The target was a DUF6471 domain-containing protein from Comamonadaceae.

Target sequence: MTTRTTAASSSQTPEWAEWEELAWSTLVDAMKQHKVGYKVLSRELEKFGIYESPGQLNRKVNRKKFSAAFLLACLEAIDPDGEG

Starting antibody Fv, with heavy (HC) and light (LC) chains each numbered sequentially: VH: EVKLVESGGGLVKPGGSLKLSCAASGFTFKDYEMSWVRQTPEKRLEWVVSIDQIGVTSYLDSVKGRFTVSRDNARNILYLQMTSLRSEDTAMYFCARELYWDDDDEYEESVWGAGTSVTVSS VL: DVLMTQTPLSLPVSLGDQASISCRSSQTVLRKSGYNVLDWFLQKPGQSPKLLIYKASNRASGVPDRFSGSGSGTDFTLKISRVEAEDLGVYYCFQGLHEPDTFGGGTKLEIK

Folding the sequences together gives this model.
């Protein structure tokens, strides 16, 4: 924790790492809330023509550098139709 | 080297309870889906429960409400709490790290422990 | 539940014979992506099951090339081109596409 003190400055530009962490937690929290694991996510994405194995999804999610398009497709796969 | 070591099996009467443990080593436990698989005295294999990397669980219908799978990622331990045990639950219980694969010819082999024996008999 | 039917239940062989084991599923195990979620395990006497074949035809690490898997959809075959003593045990097929995951009933490979 040598480069990321909260006392550094509130005026500094956001670091992409913090946004990547937020994207990661957004996806994982949605998966937990809807009880959708990687096996189910893989099957639901296949319905959109997106072919990712459970292992590929696990690695891509945990690298935290996935695209916005990937995130949106996963969120739609987890909760289609947006019933709220 | 990947190792899975089960414990906690034994002889119990119908209606009894047992808690199985599986100590994992040689891999980053938190990153893998884990399962309990049982083998009956007739040598049939049956997938019982699973718990994935984010804690999502799946249960065989006949054990729902009686069995609870959990994981302790800090200690690398998989658990199976069994209650309301029945004679048909008699089996060798294996802890397993699930196989996964991808399109890039990478896979991580499923790994099973040696098992712990559960006998439910009056 | 997807029923996995293995035949034969017992397969007596002489060492050096070819062996063939069939597995049929009550529903397709082929994903739209083109993978069959069909694995083969070998349980040697006194041991836990070990992965032999995954995705119907891919040999797991360390599995000799005398083992081959084939088939798609609902019909699958495991072949052993020349049976060795180390191949004896019970073979199980397994599907992981449909919940719950299910195993075949097993085929015991044994010496005549």
């Amino acid at each position: 924790m040598t480069t990321r003190t909260t006392a550094a400055s509130s005026s500094q530009t956001p670091e992409w790492a913090e946004w990547e962490e937020l994207a990661w937690s957004t996806l994982v929290d949605a998966m937990k809330q809807h009880k959708v694991g990687y096996k189910v996510l893989s099957r639901e994405l296949e319905k959109f023509g997106i072919y990712e194995s459970p292992g590929q999804l696990n690695r891509k999610v945990n690298r935290k550098k996935f695209s916005a398009a990937f995130l949106l497709a996963c969120l739609e796969a987890i909760d289609p139709d947006g019933e709220g | 080297e990947v190792k899975l070591v089960e414990s906690g099996g034994g002889l119990v009467k119908p209606g009894g309870s047992l808690k199985l443990s599986c100590a994992a080593s040689g891999f980053t436990f938190k990153d893998y889906e884990m399962s309990w698989v049982r083998q009956t005295p007739e040598k049939r294999l049956e997938w019982v429960v699973s718990i994935d990397q984010i804690g999502v669980t799946s249960y065989l219908d006949s054990v729902k409400g009686r069995f609870t799978v959990s994981r302790d990622n800090a200690r690398n331990i998989l658990y199976l709490q069994m209650t309301s045990l029945r004679s048909e639950d008699t089996a060798m219980y294996f802890c397993a790290r699930e196989l996964y694969w991808d399109d890039d010819d990478e896979y991580e082999e499923s790994v099973w422990g040696a098992g712990t024996s559960v006998t439910v008999s009056s | 539940d997807v029923l996995m039917t293995q035949t034969p239940l017992s397969l007596p062989v002489s060492l050096g014979d070819q062996a063939s084991i069939s597995c049929r599923s009550s529903q397709t195990v082929l994903r739209k992506s083109g993978y069959n979620v069909l694995d083969w395990f070998l349980q040697k006497p006194g041991q836990s099951p070990k992965l032999l074949i995954y995705k119907a035809s891919n040999r797991a690490s360390g599995v000799p090339d005398r083992f081959s898997g084939s088939g798609s959809g609902t019909d699958f075959t495991l072949k052993i081109s020349r049976v060795e003593a180390e191949d004896l045990g019970v073979y199980y097929c397994f599907q992981g596409l449909h919940e719950p995951d299910t195993f075949g009933g097993g085929t015991k490979l044994e010496i005549k």

All structures and effects on binding described here were computed, not measured.

## Variant 1

With HC Tyr100Asp in CDR-H3, the binder was predicted to outbind the starting design. The tyrosine had packed on target Gly55 and hydrogen-bonded to Arg59. Aspartate hydrogen-bonded to the Gly55 backbone and formed a salt bridge with Arg59, suggesting that a small hydrogen-bond acceptor suited this helical site. HC Asp52 also gained a hydrogen bond to the target's Tyr38 backbone. This variant became the reference.

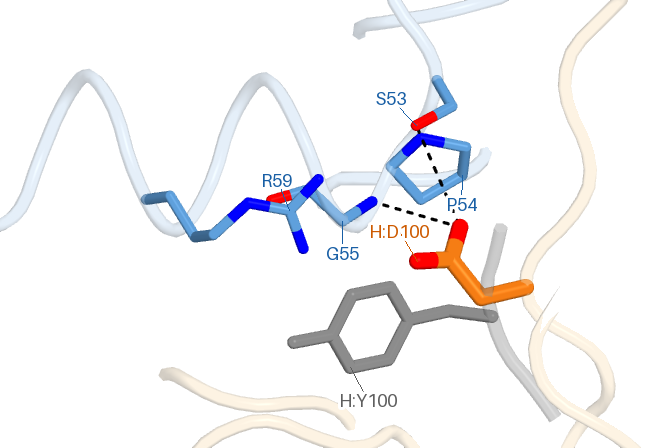
HC Tyr100Asp near target Gly55 and Arg59, with the old side chain gray, the new one orange and target residues blue. These views use one predicted model apiece and draw its polar contacts as dashes; the text follows the consensus of the predictions, so the two can differ.

## Variant 2

HC Asp31Thr in CDR-H1 likely made a poorer binder than the reference. Aspartate had only grazed target Asn58 and Asn62, whereas threonine made a backbone hydrogen bond to Asn58. Other contacts appeared, but HC Ile54 lost its packing on target Tyr38. These mixed changes did not clearly explain the decline.

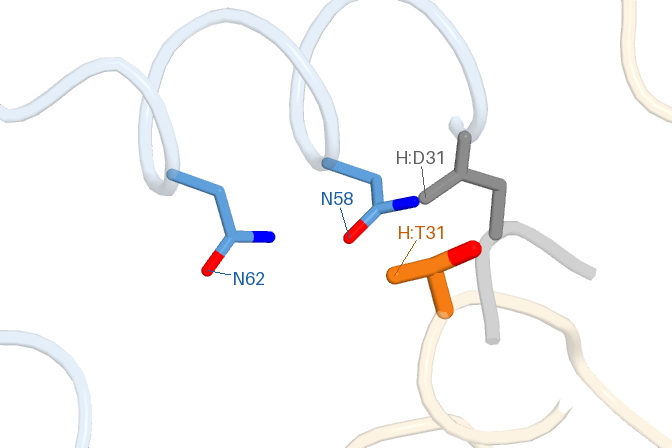
HC Asp31Thr beside target Asn58 and Asn62.

## Variant 3

After HC Ile54Leu, LC Arg31Asn and LC Ser33Arg, the modelled binder held the target more loosely than the reference did. In CDR-H2, Leu54 kept the packing on target Val28, Met31 and Tyr38 but lost Lys32. In CDR-L1, Asn31 could not replace arginine's salt bridge to target Glu46, and Arg33 gave up serine's hydrogen bonds to Glu46, resting on Tyr51 and Glu52. Releasing Glu46 plausibly hurt, though no substitution was tested alone.

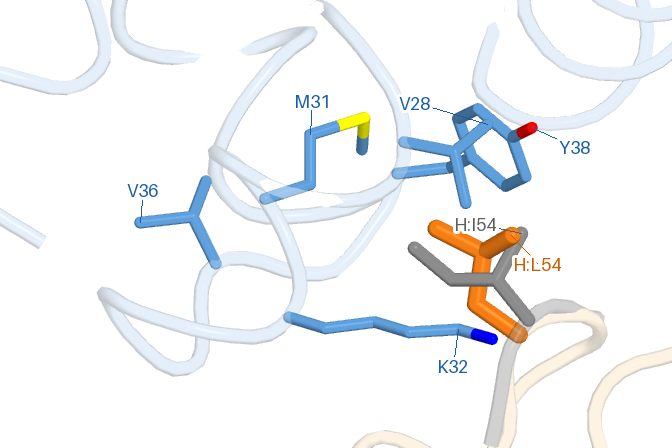
HC Ile54Leu among target Val28, Met31, Lys32 and Tyr38.

## Variant 4

Under HC Glu33Ala, HC Asp100Tyr and LC Gly96Ser, the predicted interface became much weaker. HC Tyr100 still hydrogen-bonded to the target's Gly55 backbone, but merely packed on Arg59 where aspartate had paired charges. HC Ala33 lost a marginal contact with target Lys39, and LC position 96 stayed marginal. Restoring tyrosine probably contributed, given variant 1.

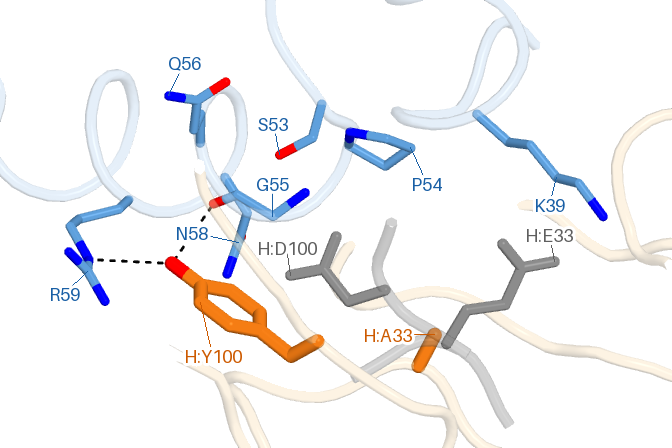
HC Asp100Tyr and HC Glu33Ala with target Lys39, Gly55 and Arg59.

## Variant 5

With LC Lys32Val, the binder was expected to track the reference closely. Lysine had packed on target Glu46, while valine only brushed Glu46 and Tyr51. This CDR-L1 position apparently needed neither length nor positive charge. The reference was retained.

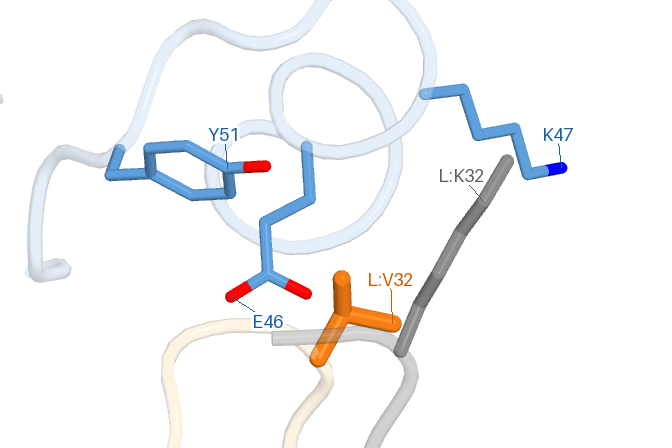
LC Lys32Val near target Glu46 and Tyr51.

## Variant 6

HC Gln53Leu, HC Asp100Glu and HC Asp105Thr likely made a far poorer binder. In the reference, HC Gln53 had packed on target Tyr38 and Asn58, HC Asp100 had held Gly55 and Arg59, and HC Asp105 had made no stable contact. The variant could not be placed reliably on the target, so the cause remained unresolved.

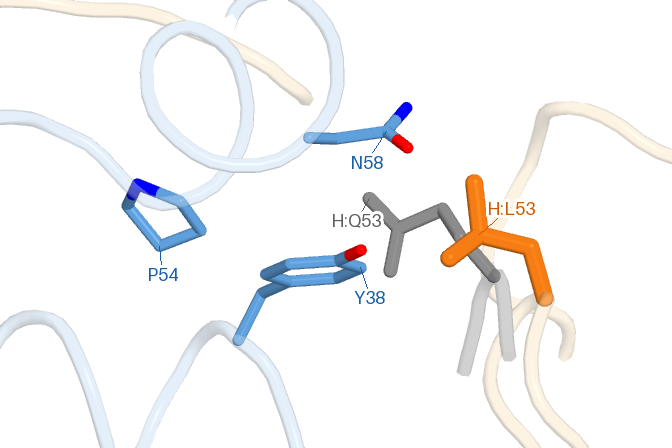
HC Gln53Leu with target Tyr38, Pro54 and Asn58.

## Variant 7

After HC Asp100Ser and LC Gly96Met, the predicted grip was much looser. HC Ser100 scarcely reached target Gly55, losing both the backbone hydrogen bond and the Arg59 salt bridge. LC Met96, like glycine, only skimmed target Lys39. Smallness and polarity at HC 100 seemed insufficient, although methionine may have shared the blame.

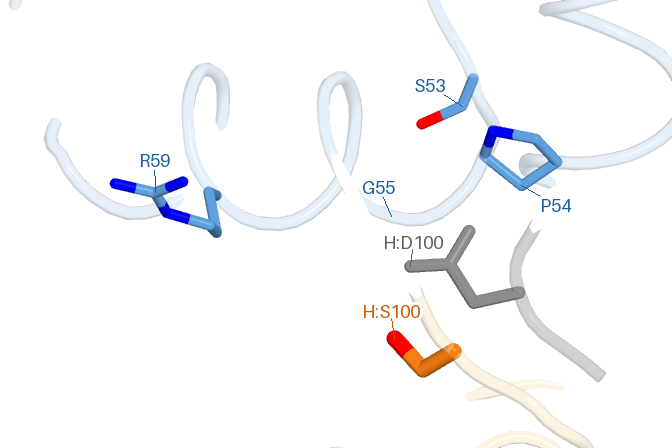
HC Asp100Ser near target Gly55 and Arg59.

## Variant 8

Under HC Asp100Val and LC Leu97Asp, the computed interface became weaker. Valine, with no polar side-chain atoms, only grazed target Gly55, and HC Asp52 lost its bond to target Tyr38. In CDR-L3, Asp97 kept leucine's backbone hydrogen bond to target Arg43 without adding a salt bridge. The lost contacts pointed toward valine as the likelier cause.

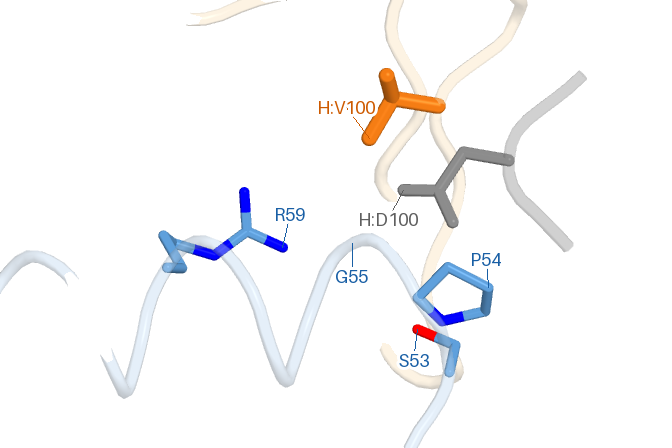
HC Asp100Val near target Gly55 and Arg59.

## Variant 9

With HC Asp31Ser and HC Glu33Asp, the binder was predicted to underperform the reference by a wide margin. The original residues had made only fleeting contact, HC Asp31 with target Asn58 and Asn62 and HC Glu33 with Lys39. No dependable binding pose emerged, and such faint contacts did not explain why.

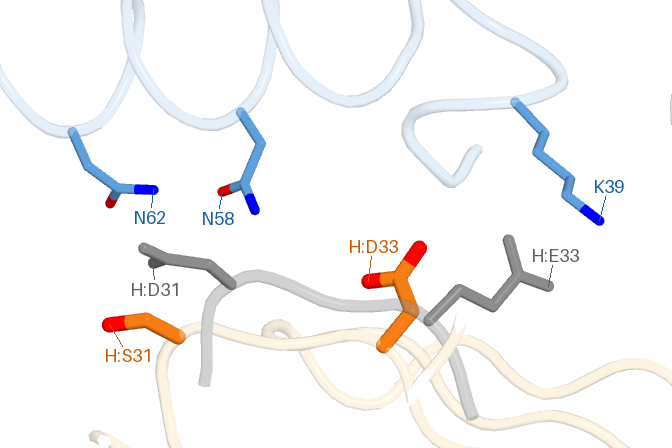
HC Asp31Ser and HC Glu33Asp with target Lys39, Asn58 and Asn62.

## Variant 10

HC Asp52Asn and LC Asp101Trp likely made a much poorer binder. Each removed a carboxylate. HC Asn52 lost the hydrogen bond to the target's Tyr38 backbone, and LC Trp101 packed on target Lys39 but could not balance its charge as aspartate had. Either loss could have mattered.

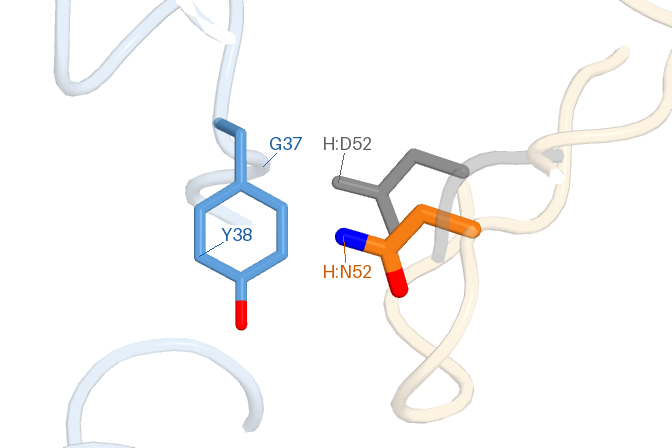
HC Asp52Asn beside target Gly37 and Tyr38.

## Variant 11

After HC Glu33Ala, HC Ser58Asp and LC Leu97Lys, the modelled binder held on far more tightly, and all three were carried into the new reference. Their own contacts explained little. HC Ala33 lost its slight touch on target Lys39, HC position 58 made no lasting contact before or after, and LC Lys97 kept the backbone bond to target Arg43.

CDR-H3 contacts shifted, however. HC Trp101 and HC Asp102 gained backbone hydrogen bonds to target Arg59 and Gln56, respectively. HC Asp100 gained packing on target Pro54 and lost its Arg59 salt bridge, which thus appeared dispensable.

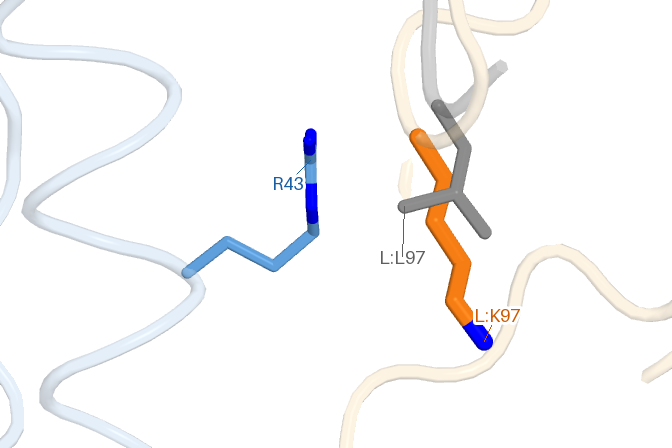
LC Leu97Lys beside target Arg43.

## Variant 12

Under HC Asp58Tyr, HC Asp100Tyr and HC Trp101Lys, the predicted interface became far weaker. HC Tyr58 made new contacts with target Gly37 and Val40. But HC Tyr100 lost aspartate's hydrogen bonds to target Ser53 and Gly55, and HC Lys101 lost tryptophan's backbone bonds to Ser53 and Arg59, along with its Ser53 packing. Loosening CDR-H3 probably outweighed the gains.

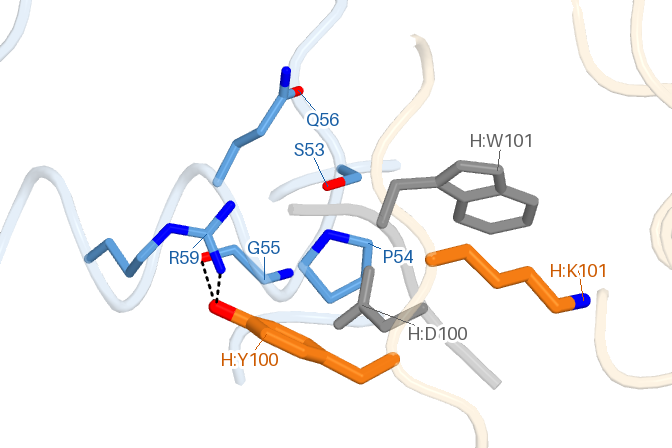
HC Asp100Tyr and HC Trp101Lys near target Ser53, Pro54, Gly55 and Arg59.

## Variant 13

With HC Leu99Gly and LC Lys32Glu, the binder was predicted to outbind the reference, which it replaced. Neither leucine nor glycine at HC 99 steadily touched the target, and LC Glu32 gave up lysine's backbone bond and packing with target Glu46. Elsewhere, amid some losses, HC Tyr32 gained a hydrogen bond to target Arg59 and HC Glu98 a salt bridge with Lys39. Glycine may have let CDR-H3 settle differently, but its effect was not isolated.

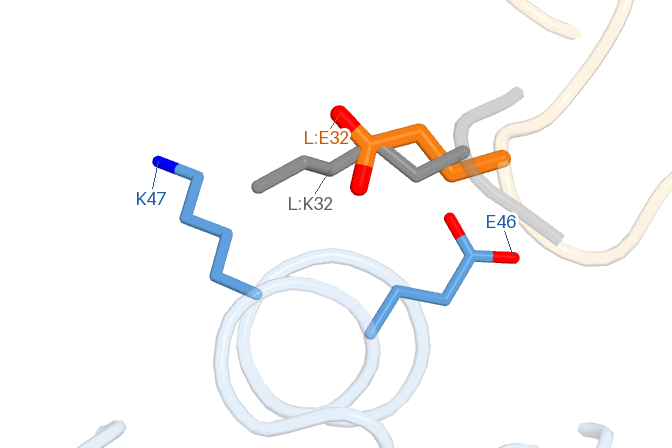
LC Lys32Glu near target Glu46 and Lys47.

## Variant 14

HC Asp100Tyr and HC Glu108Asp likely made a far poorer binder. Tyrosine replaced hydrogen bonds to target Ser53 and Gly55 with packing on Pro54 and Gly55. HC Asp108, a methylene shorter than glutamate, lost the salt bridge to target Arg59. HC Asp102 picked up that arginine, apparently without compensating.

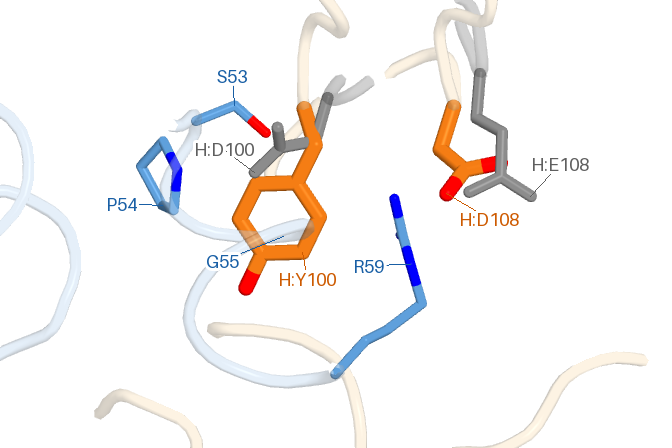
HC Asp100Tyr and HC Glu108Asp near target Ser53, Gly55 and Arg59.

## Variant 15

After HC Asp100Tyr, LC Val29Leu and LC Lys97Leu, the computed hold was much looser. HC Tyr100 packed on target Gly55 and hydrogen-bonded to Arg59, giving up aspartate's bonds to Ser53 and Gly55. LC position 29 remained out of contact, while LC Leu97 made a backbone bond to target Arg43, which lysine had by then only grazed. Tyrosine was again a plausible cause, though the LC substitutions could have contributed.

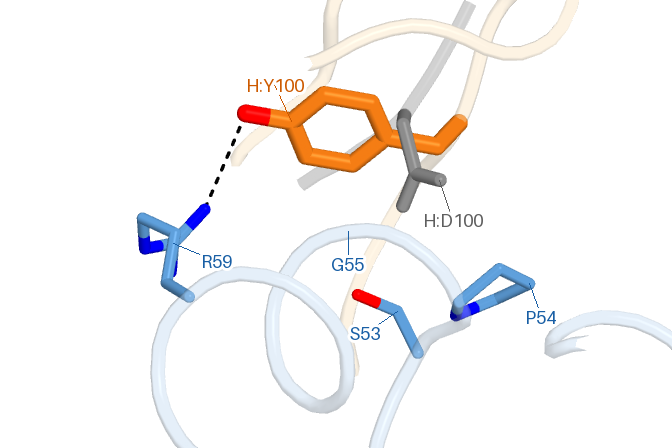
HC Asp100Tyr near target Ser53, Gly55 and Arg59.

## What the predictions favored

Variant 13 was the best design, predicted to bind far better than the start and with a confidently modelled interface. It carried HC Glu33Ala, Ser58Asp, Leu99Gly and Tyr100Asp, plus LC Lys32Glu and Leu97Lys.

Final sequence: VH: EVKLVESGGGLVKPGGSLKLSCAASGFTFKDYAMSWVRQTPEKRLEWVVSIDQIGVTDYLDSVKGRFTVSRDNARNILYLQMTSLRSEDTAMYFCAREGDWDDDDEYEESVWGAGTSVTVSS VL: DVLMTQTPLSLPVSLGDQASISCRSSQTVLRESGYNVLDWFLQKPGQSPKLLIYKASNRASGVPDRFSGSGSGTDFTLKISRVEAEDLGVYYCFQGKHEPDTFGGGTKLEIK

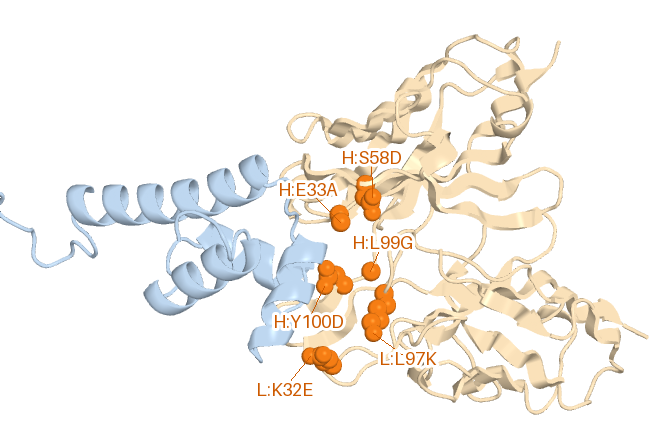
The final complex, with the target pale blue, the binder pale orange and side chains differing from the start as orange spheres.

The predictions most clearly favored aspartate at HC 100, hydrogen-bonding to target Ser53 and the Gly55 backbone. Acidic side chains also met the target's basic residues: HC Glu98 and LC Asp101 at Lys39, LC Glu99 at Arg43, HC Glu108 at Arg59 and HC Asp103 at Arg63. Target Glu46 instead took a positive charge and a hydroxyl, from LC Arg31 and LC Ser33.

In CDR-H2, HC Asp52 bonded to the target's Tyr38 backbone and HC Gln53 packed on Tyr38 and Asn58. Nonpolar HC Ile54 and HC Val56 covered target Met31, Lys32 and the Lys35–Gly37 loop, while in CDR-H3, bulky HC Trp101 lay on target Ser53 and Gln56.

LC 32 tolerated varied side chains. The predictions disfavored replacing HC Asp100 and putting threonine at HC 31. On evidence from combined substitutions only, they also argued against removing the carboxylates at HC 52 and LC 101, shortening HC Glu108, or stripping target Glu46 of its partners.